# Side chains at the interface of a minibinder

The surface covered by this binder combined exposed β-strands, the side of a helix and several loops, with acidic groups scattered among aromatic and aliphatic side chains. It belonged to a regulator of ribonuclease activity B domain-containing protein from Gammaproteobacteria. Every structure and binding effect described here was computed, not measured.

Target sequence: MNWPNDSDGDVLRRLEESDFDFSKNYDVDFNIDFNNWPPSQEAIEILNKEYGGVEVYDPEDEYEGYLMFKINSLITYNLVVDTQSRVSILMKPYGGTCETWGVLH

Starting binder, 86 residues: MSEKQKELLKMFEQLQRAMNTGAFNSVKAGQDYVYRQAHEMKKYGDPALVNDVFKLFLQMPAADEEERARLMKKARAAAERLIGAA

Modelled complex:
């Protein structure tokens, strides 16, 4: 496949090279970073309503806190890009940004 | 193997596969994943030994292929100690 030349496309290229089965569903992890910790309860509730299963990872030493949720889906470029974009729009009023995703396989 | 040992081995193999594939879109994404797995591993293994494994894996998302392979050898040895003590 001809994946875009960006950080998201690079992951998909690496998955393809490792015999990843794109025909199966996987849990795709999306992380939301915040300018200030903790995020408001309202931000968590909005994210939970849209995607569900929001997990809170508090800061530890110098490691910043973040929220995480999973989407069980086929992995496509549009999924990861559109999800990061949608979540960033939803979380912007609360100082949140979604630019981070990964997959356990 | 005990049930705890089986769970620790599974989680180590997941970390290993994720780092070797680079199944995350940034260094931070990889480090977040390592942090979450370490938290889960502490439910089954000695926290100090989990931290030994964790510190090695935290370096892998930013490492090139050669350095990652070197870190992985050390992480496997640390994981053997962790699993053996569980």

Each trial modified the template, meaning the best design up to that point. Target residues are labelled as such, and all others are the binder's.

## The loop between helices 1 and 2

The first trial made the edit Asn25Leu. Asn25 hydrogen-bonded to target Asp8 and Gln84 and to the backbone of target Glu99 and Trp101, while resting against target Thr100 and Trp101. The variant was expected to be a weaker binder. It could not be placed reliably on the target, but a leucine side chain cannot form hydrogen bonds, which probably explained the loss.

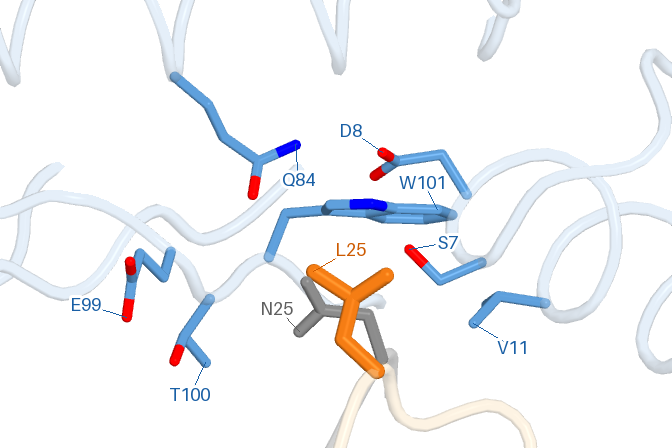
Asn25Leu beside target Asp8, Gln84, Glu99 and Trp101, with the old side chain gray, the new one orange and target residues blue. Throughout, dashed lines are the polar contacts of just the one model drawn; only those that persist from model to model count as bonds in the text.

Phe24Leu changed the adjacent residue, whose only steady contact was a backbone hydrogen bond to target Arg14. This edit was predicted to destabilize the complex, and no dependable binding geometry emerged. The contacts did not explain why, though the ring may have helped shape the loop.

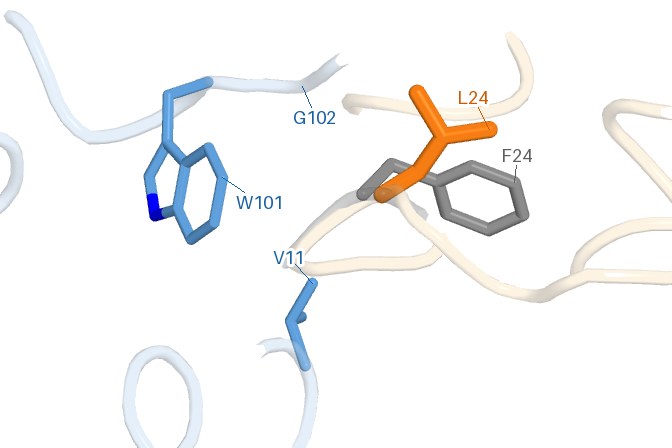
Phe24Leu near target Val11, Trp101 and Gly102.

With Asn25Ile, a β-branched side chain replaced the asparagine that linked target Asp8, Gln84, Glu99 and Trp101. A weaker binder was expected. Its position was uncertain, but isoleucine, like leucine, presumably left those polar partners unsatisfied.

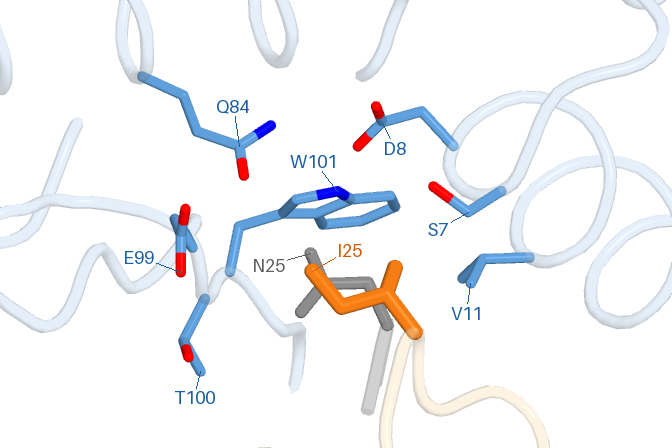
Asn25Ile among target Asp8, Gln84, Glu99 and Trp101.

Phe24Glu put an acid on the residue whose backbone met target Arg14. The prediction was a less stable complex. Glu24 kept that bond and touched target Gly102, and Lys28 reached target Thr100, but Arg17 stopped leaning on target His105. Since both a nonpolar and a charged replacement fared worse, the ring itself seemed to matter.

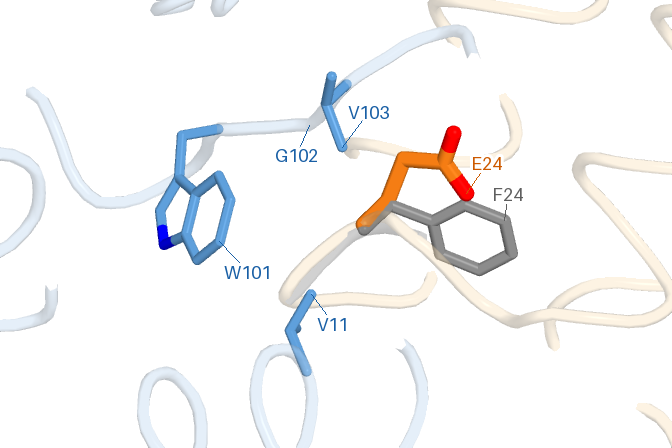
Phe24Glu near target Val11, Trp101, Gly102 and Val103.

## Helix 2 and the loop leading into it

The fifth trial combined Asn25Ile, Lys28Arg, Tyr35Lys and Arg36Gln. Besides the Asn25 network, these positions supplied salt bridges from Lys28 to target Asp33 and from Arg36 to target Asp29, plus the contacts of Tyr35 with target Glu60 and Tyr63. The combination was predicted to destabilize the complex severely and gave no trustworthy model. Asn25Ile had been harmful alone, but the effects of the other edits could not be separated.

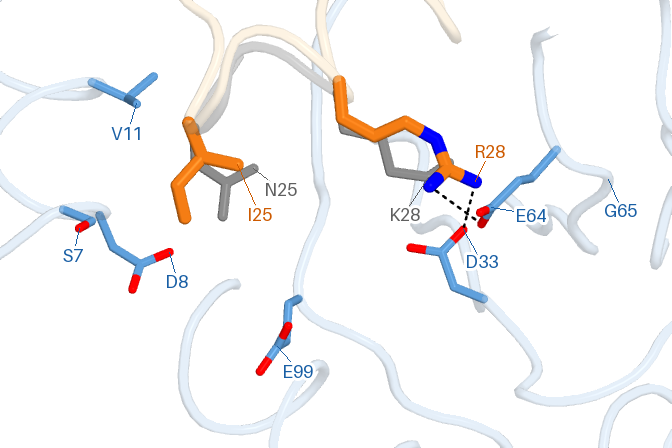
Asn25Ile and Lys28Arg with target Asp8, Asp33, Glu64 and Glu99.

Tyr35Arg, again made on the starting design, replaced a ring that hydrogen-bonded to target Glu60 and lay against target Tyr63. This design was expected to be a stronger binder and became the template. Arg35 kept the contact with target Tyr63, formed a salt bridge with target Glu60 and bonded to the backbone of target Glu64. Leu58 also met target Tyr63, while Gln31 and Asp32 lost their hydrogen bonds to it. A long, positive side chain plausibly suited this acidic target loop.

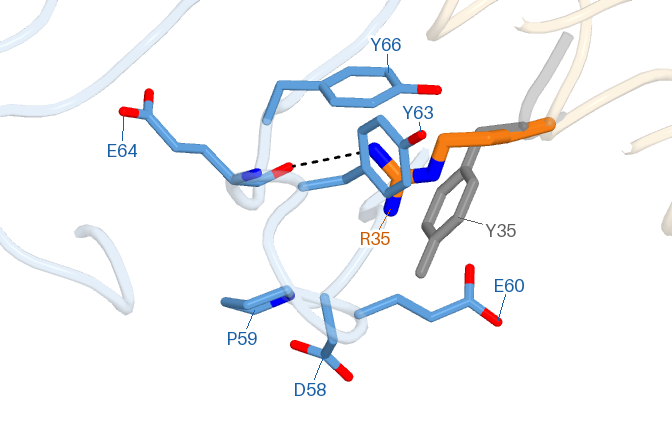
Tyr35Arg beside target Asp58, Glu60, Tyr63 and Glu64.

Next came Ala23Leu, Asn25Met, Asp32Ala and the reversion Arg35Tyr. Ala23 paired backbone to backbone with target Val103, Asn25 held its polar network, Asp32 bonded to target Asn31, and Arg35 bridged to target Glu60. The variant was expected to be a much weaker binder, and its placement was unresolved. Losing Asn25 and Arg35 probably contributed, although no single edit could be blamed.

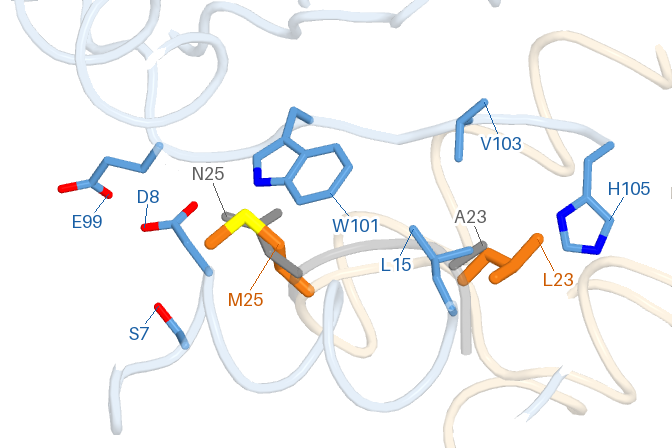
Asn25Met and Ala23Leu with target Asp8, Leu15, Trp101 and Val103.

Asp32Gln altered a residue that bonded to target Asn31 and Tyr66 and sat near target Asp33. It was predicted to stabilize the complex greatly and was carried forward. Gln32 retained both partners and added hydrogen bonds to target Asp33 and Thr100. Nearby, Lys28 settled against target Thr100 and Arg35 against target Tyr66. The likeliest cause was relief of the repulsion between two neighbouring carboxylates.

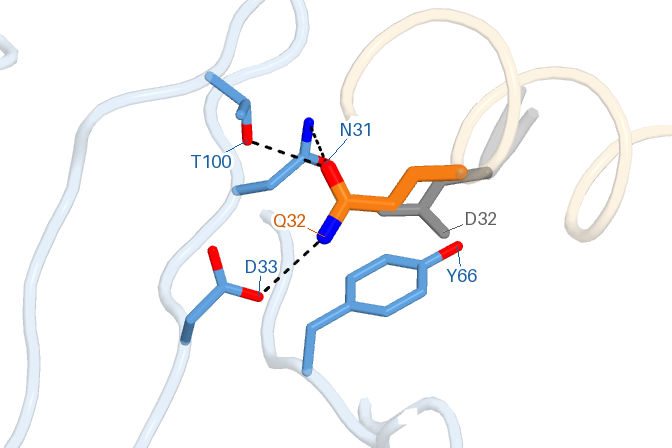
Asp32Gln among target Asn31, Asp33, Tyr66 and Thr100.

Gly22Gln added a side chain to a loop residue whose backbone bonded to target Arg14. Predicted stability was essentially unchanged, so the template kept glycine. Gln22 preserved the bond and lay along the same arginine, an extra contact that apparently added little.

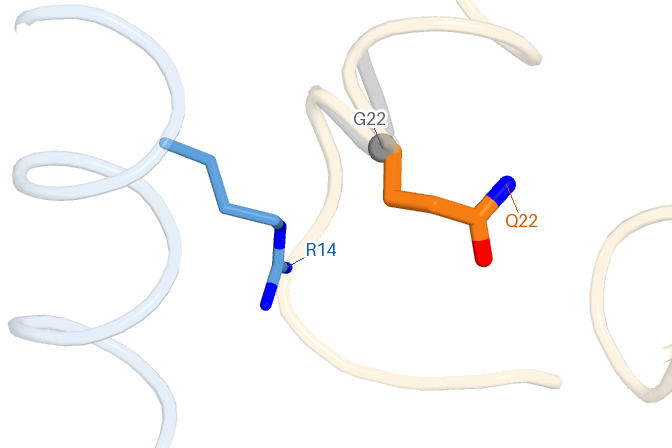
Gly22Gln next to target Arg14.

## Helix 2 over the target's strands

Arg36Asn shortened a side chain that formed a salt bridge with target Asp29, bonded to target Asn31 and Tyr66, and touched target Tyr57 and Met68. The result was expected to be a stronger binder, and it became the template. Asn36 hydrogen-bonded to target Asp29, Asn31 and Tyr66 and still met target Met68. Tyr33 gained contacts with target Gly102 and Val103, although Arg35 lost its salt bridge and Thr21 its packing against target His105. A more compact residue may have let the helix seat better.

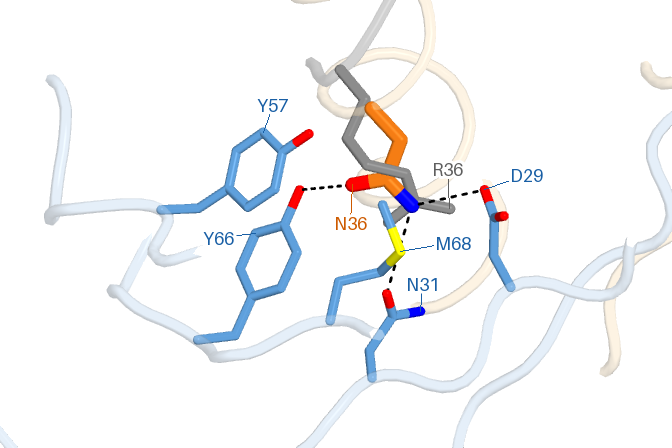
Arg36Asn with target Asp29, Asn31, Tyr57, Tyr66 and Met68.

Gln32Leu exchanged the amide that bonded to target Asn31, Asp33 and Thr100 for a hydrocarbon. The complex was predicted to be about as stable, and Gln32 stayed. Leu32 rested on target Asn31 and Tyr66 without any hydrogen bonds. This supported the inference that the earlier gain here came mainly from removing a negative charge.

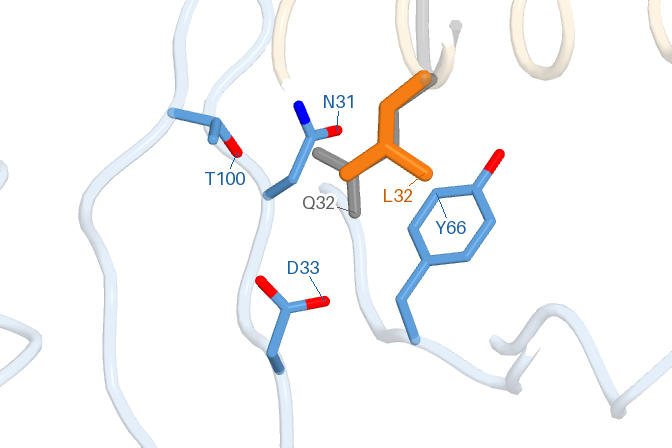
Gln32Leu among target Asn31, Asp33, Tyr66 and Thr100.

Farther along the helix, His39Asn replaced a ring lying against target Tyr57. Neither a stronger nor a weaker binder was expected, and the edit was not kept. Asn39 maintained the contact and added a hydrogen bond to that tyrosine, perhaps merely replacing one made with water.

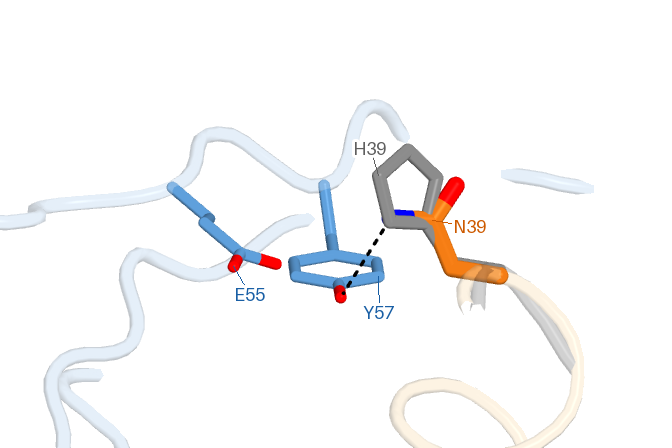
His39Asn beside target Glu55 and Tyr57.

## Contacts across the three helices

One trial joined Thr21Val, Tyr33Leu, Asn36His and Phe54Lys. Thr21 touched target Arg14 and Leu15, Tyr33 covered target Gly102 to Leu104, and Asn36 bonded to target Asp29, Asn31 and Tyr66. Phe54, in helix 3, had no lasting target contact. Together the edits were predicted to stabilize the complex, and all four entered the template.

Val21 additionally reached target His105, and Leu33 reached target Asp29 while giving up a hydrogen bond to the backbone of target Val103. His36 bonded to target Asp29 and touched target Met68, and Lys54 formed a salt bridge with target Glu60. Either closer nonpolar packing or the new charge pair could have helped, but the trial did not distinguish them.

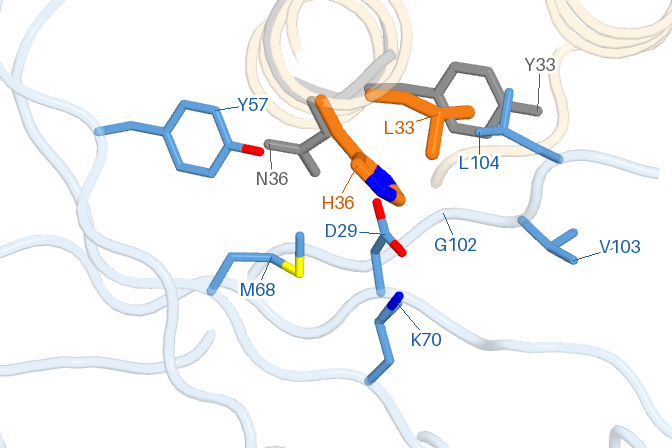
Asn36His and Tyr33Leu with target Asp29, Met68, Gly102, Val103 and Leu104.

Arg35Lys swapped one cation for another. By then Arg35 again bridged to target Glu60, bonded to the backbone of target Asp58 and Glu64, and touched target Tyr57, Tyr63 and Tyr66. Predicted binding held level, and arginine remained. Lys35 met only target Tyr57 and Tyr63, while His36 gained bonds to target Asn31 and Tyr66. Those gains may have compensated, or a long cation may have sufficed without a direct salt bridge.

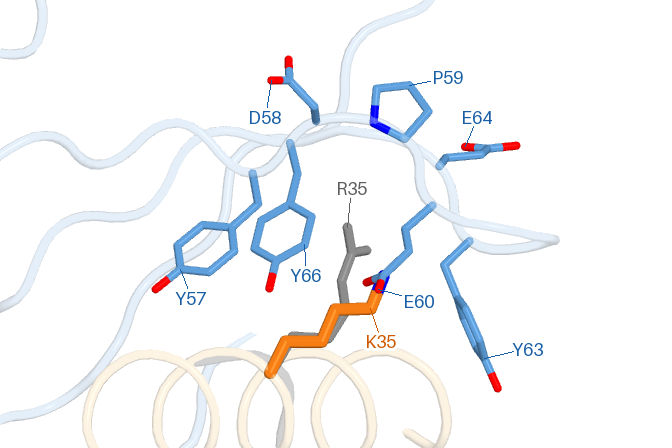
Arg35Lys beside target Tyr57, Glu60, Tyr63 and Glu64.

His36Asn restored the amide where histidine contacted target Asp29 and Met68. The variant was expected to bind comparably, so the template kept His36. Asn36 held both partners and recovered its bonds to target Asn31 and Tyr66. Either compact polar residue seemed adequate, suggesting that the four-edit gain arose from the other positions.

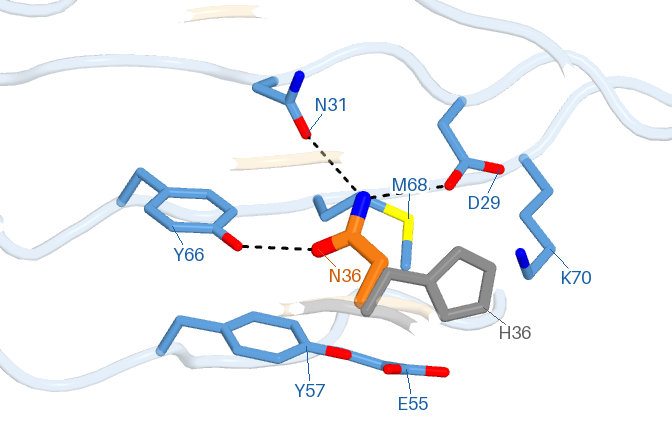
His36Asn with target Asp29, Asn31, Tyr66 and Met68.

Val21Leu enlarged a helix 1 residue nestled against target Arg14, Leu15 and His105. No appreciable change in stability was predicted, and valine was retained. Leu21 kept the backbone bond to target Arg14 but packed against target Ser18 instead, apparently an even trade.

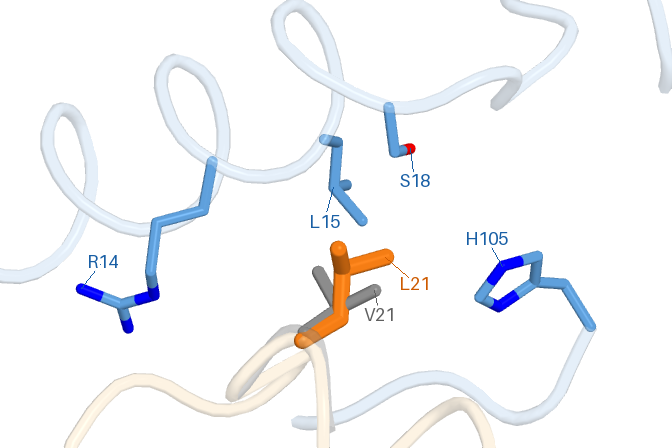
Val21Leu near target Arg14, Leu15, Ser18 and His105.

## The interface as a whole

The best design carried Thr21Val, Asp32Gln, Tyr33Leu, Tyr35Arg, Arg36His and Phe54Lys. It was expected to be a much stronger binder than the starting design, and its interface was modelled with confidence.

Final binder: MSEKQKELLKMFEQLQRAMNVGAFNSVKAGQQLVRHQAHEMKKYGDPALVNDVKKLFLQMPAADEEERARLMKKARAAAERLIGAA

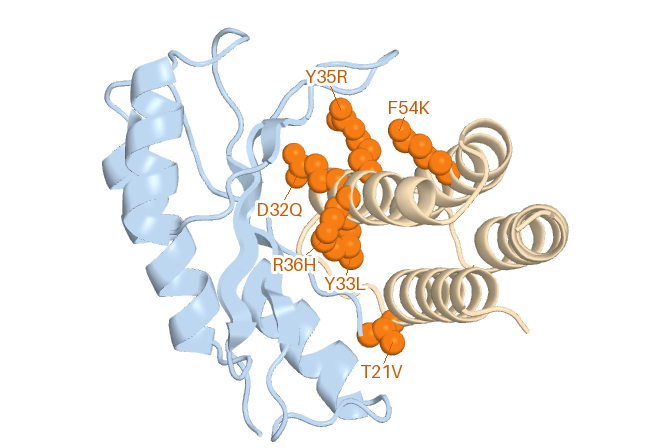
The final complex, with the target pale blue, the binder pale orange and side chains that differ from the start shown as orange spheres.

The predictions favored a loop that kept Phe24 and the hydrogen-bonding amide of Asn25, with its backbone bonded to target Arg14 and Val103. On helix 2 they favored an uncharged residue at 32, either glutamine or leucine, a long cation at 35, and a compact polar residue at 36. Aliphatic side chains at 21 and 33 and lysine at 54 were supported only as a group, while positions 22 and 39 tolerated the replacements tried. The changes to avoid, by these predictions, were a hydrophobic residue at 25, loss of the ring at 24, and a negative charge at 32 beside target Asp33.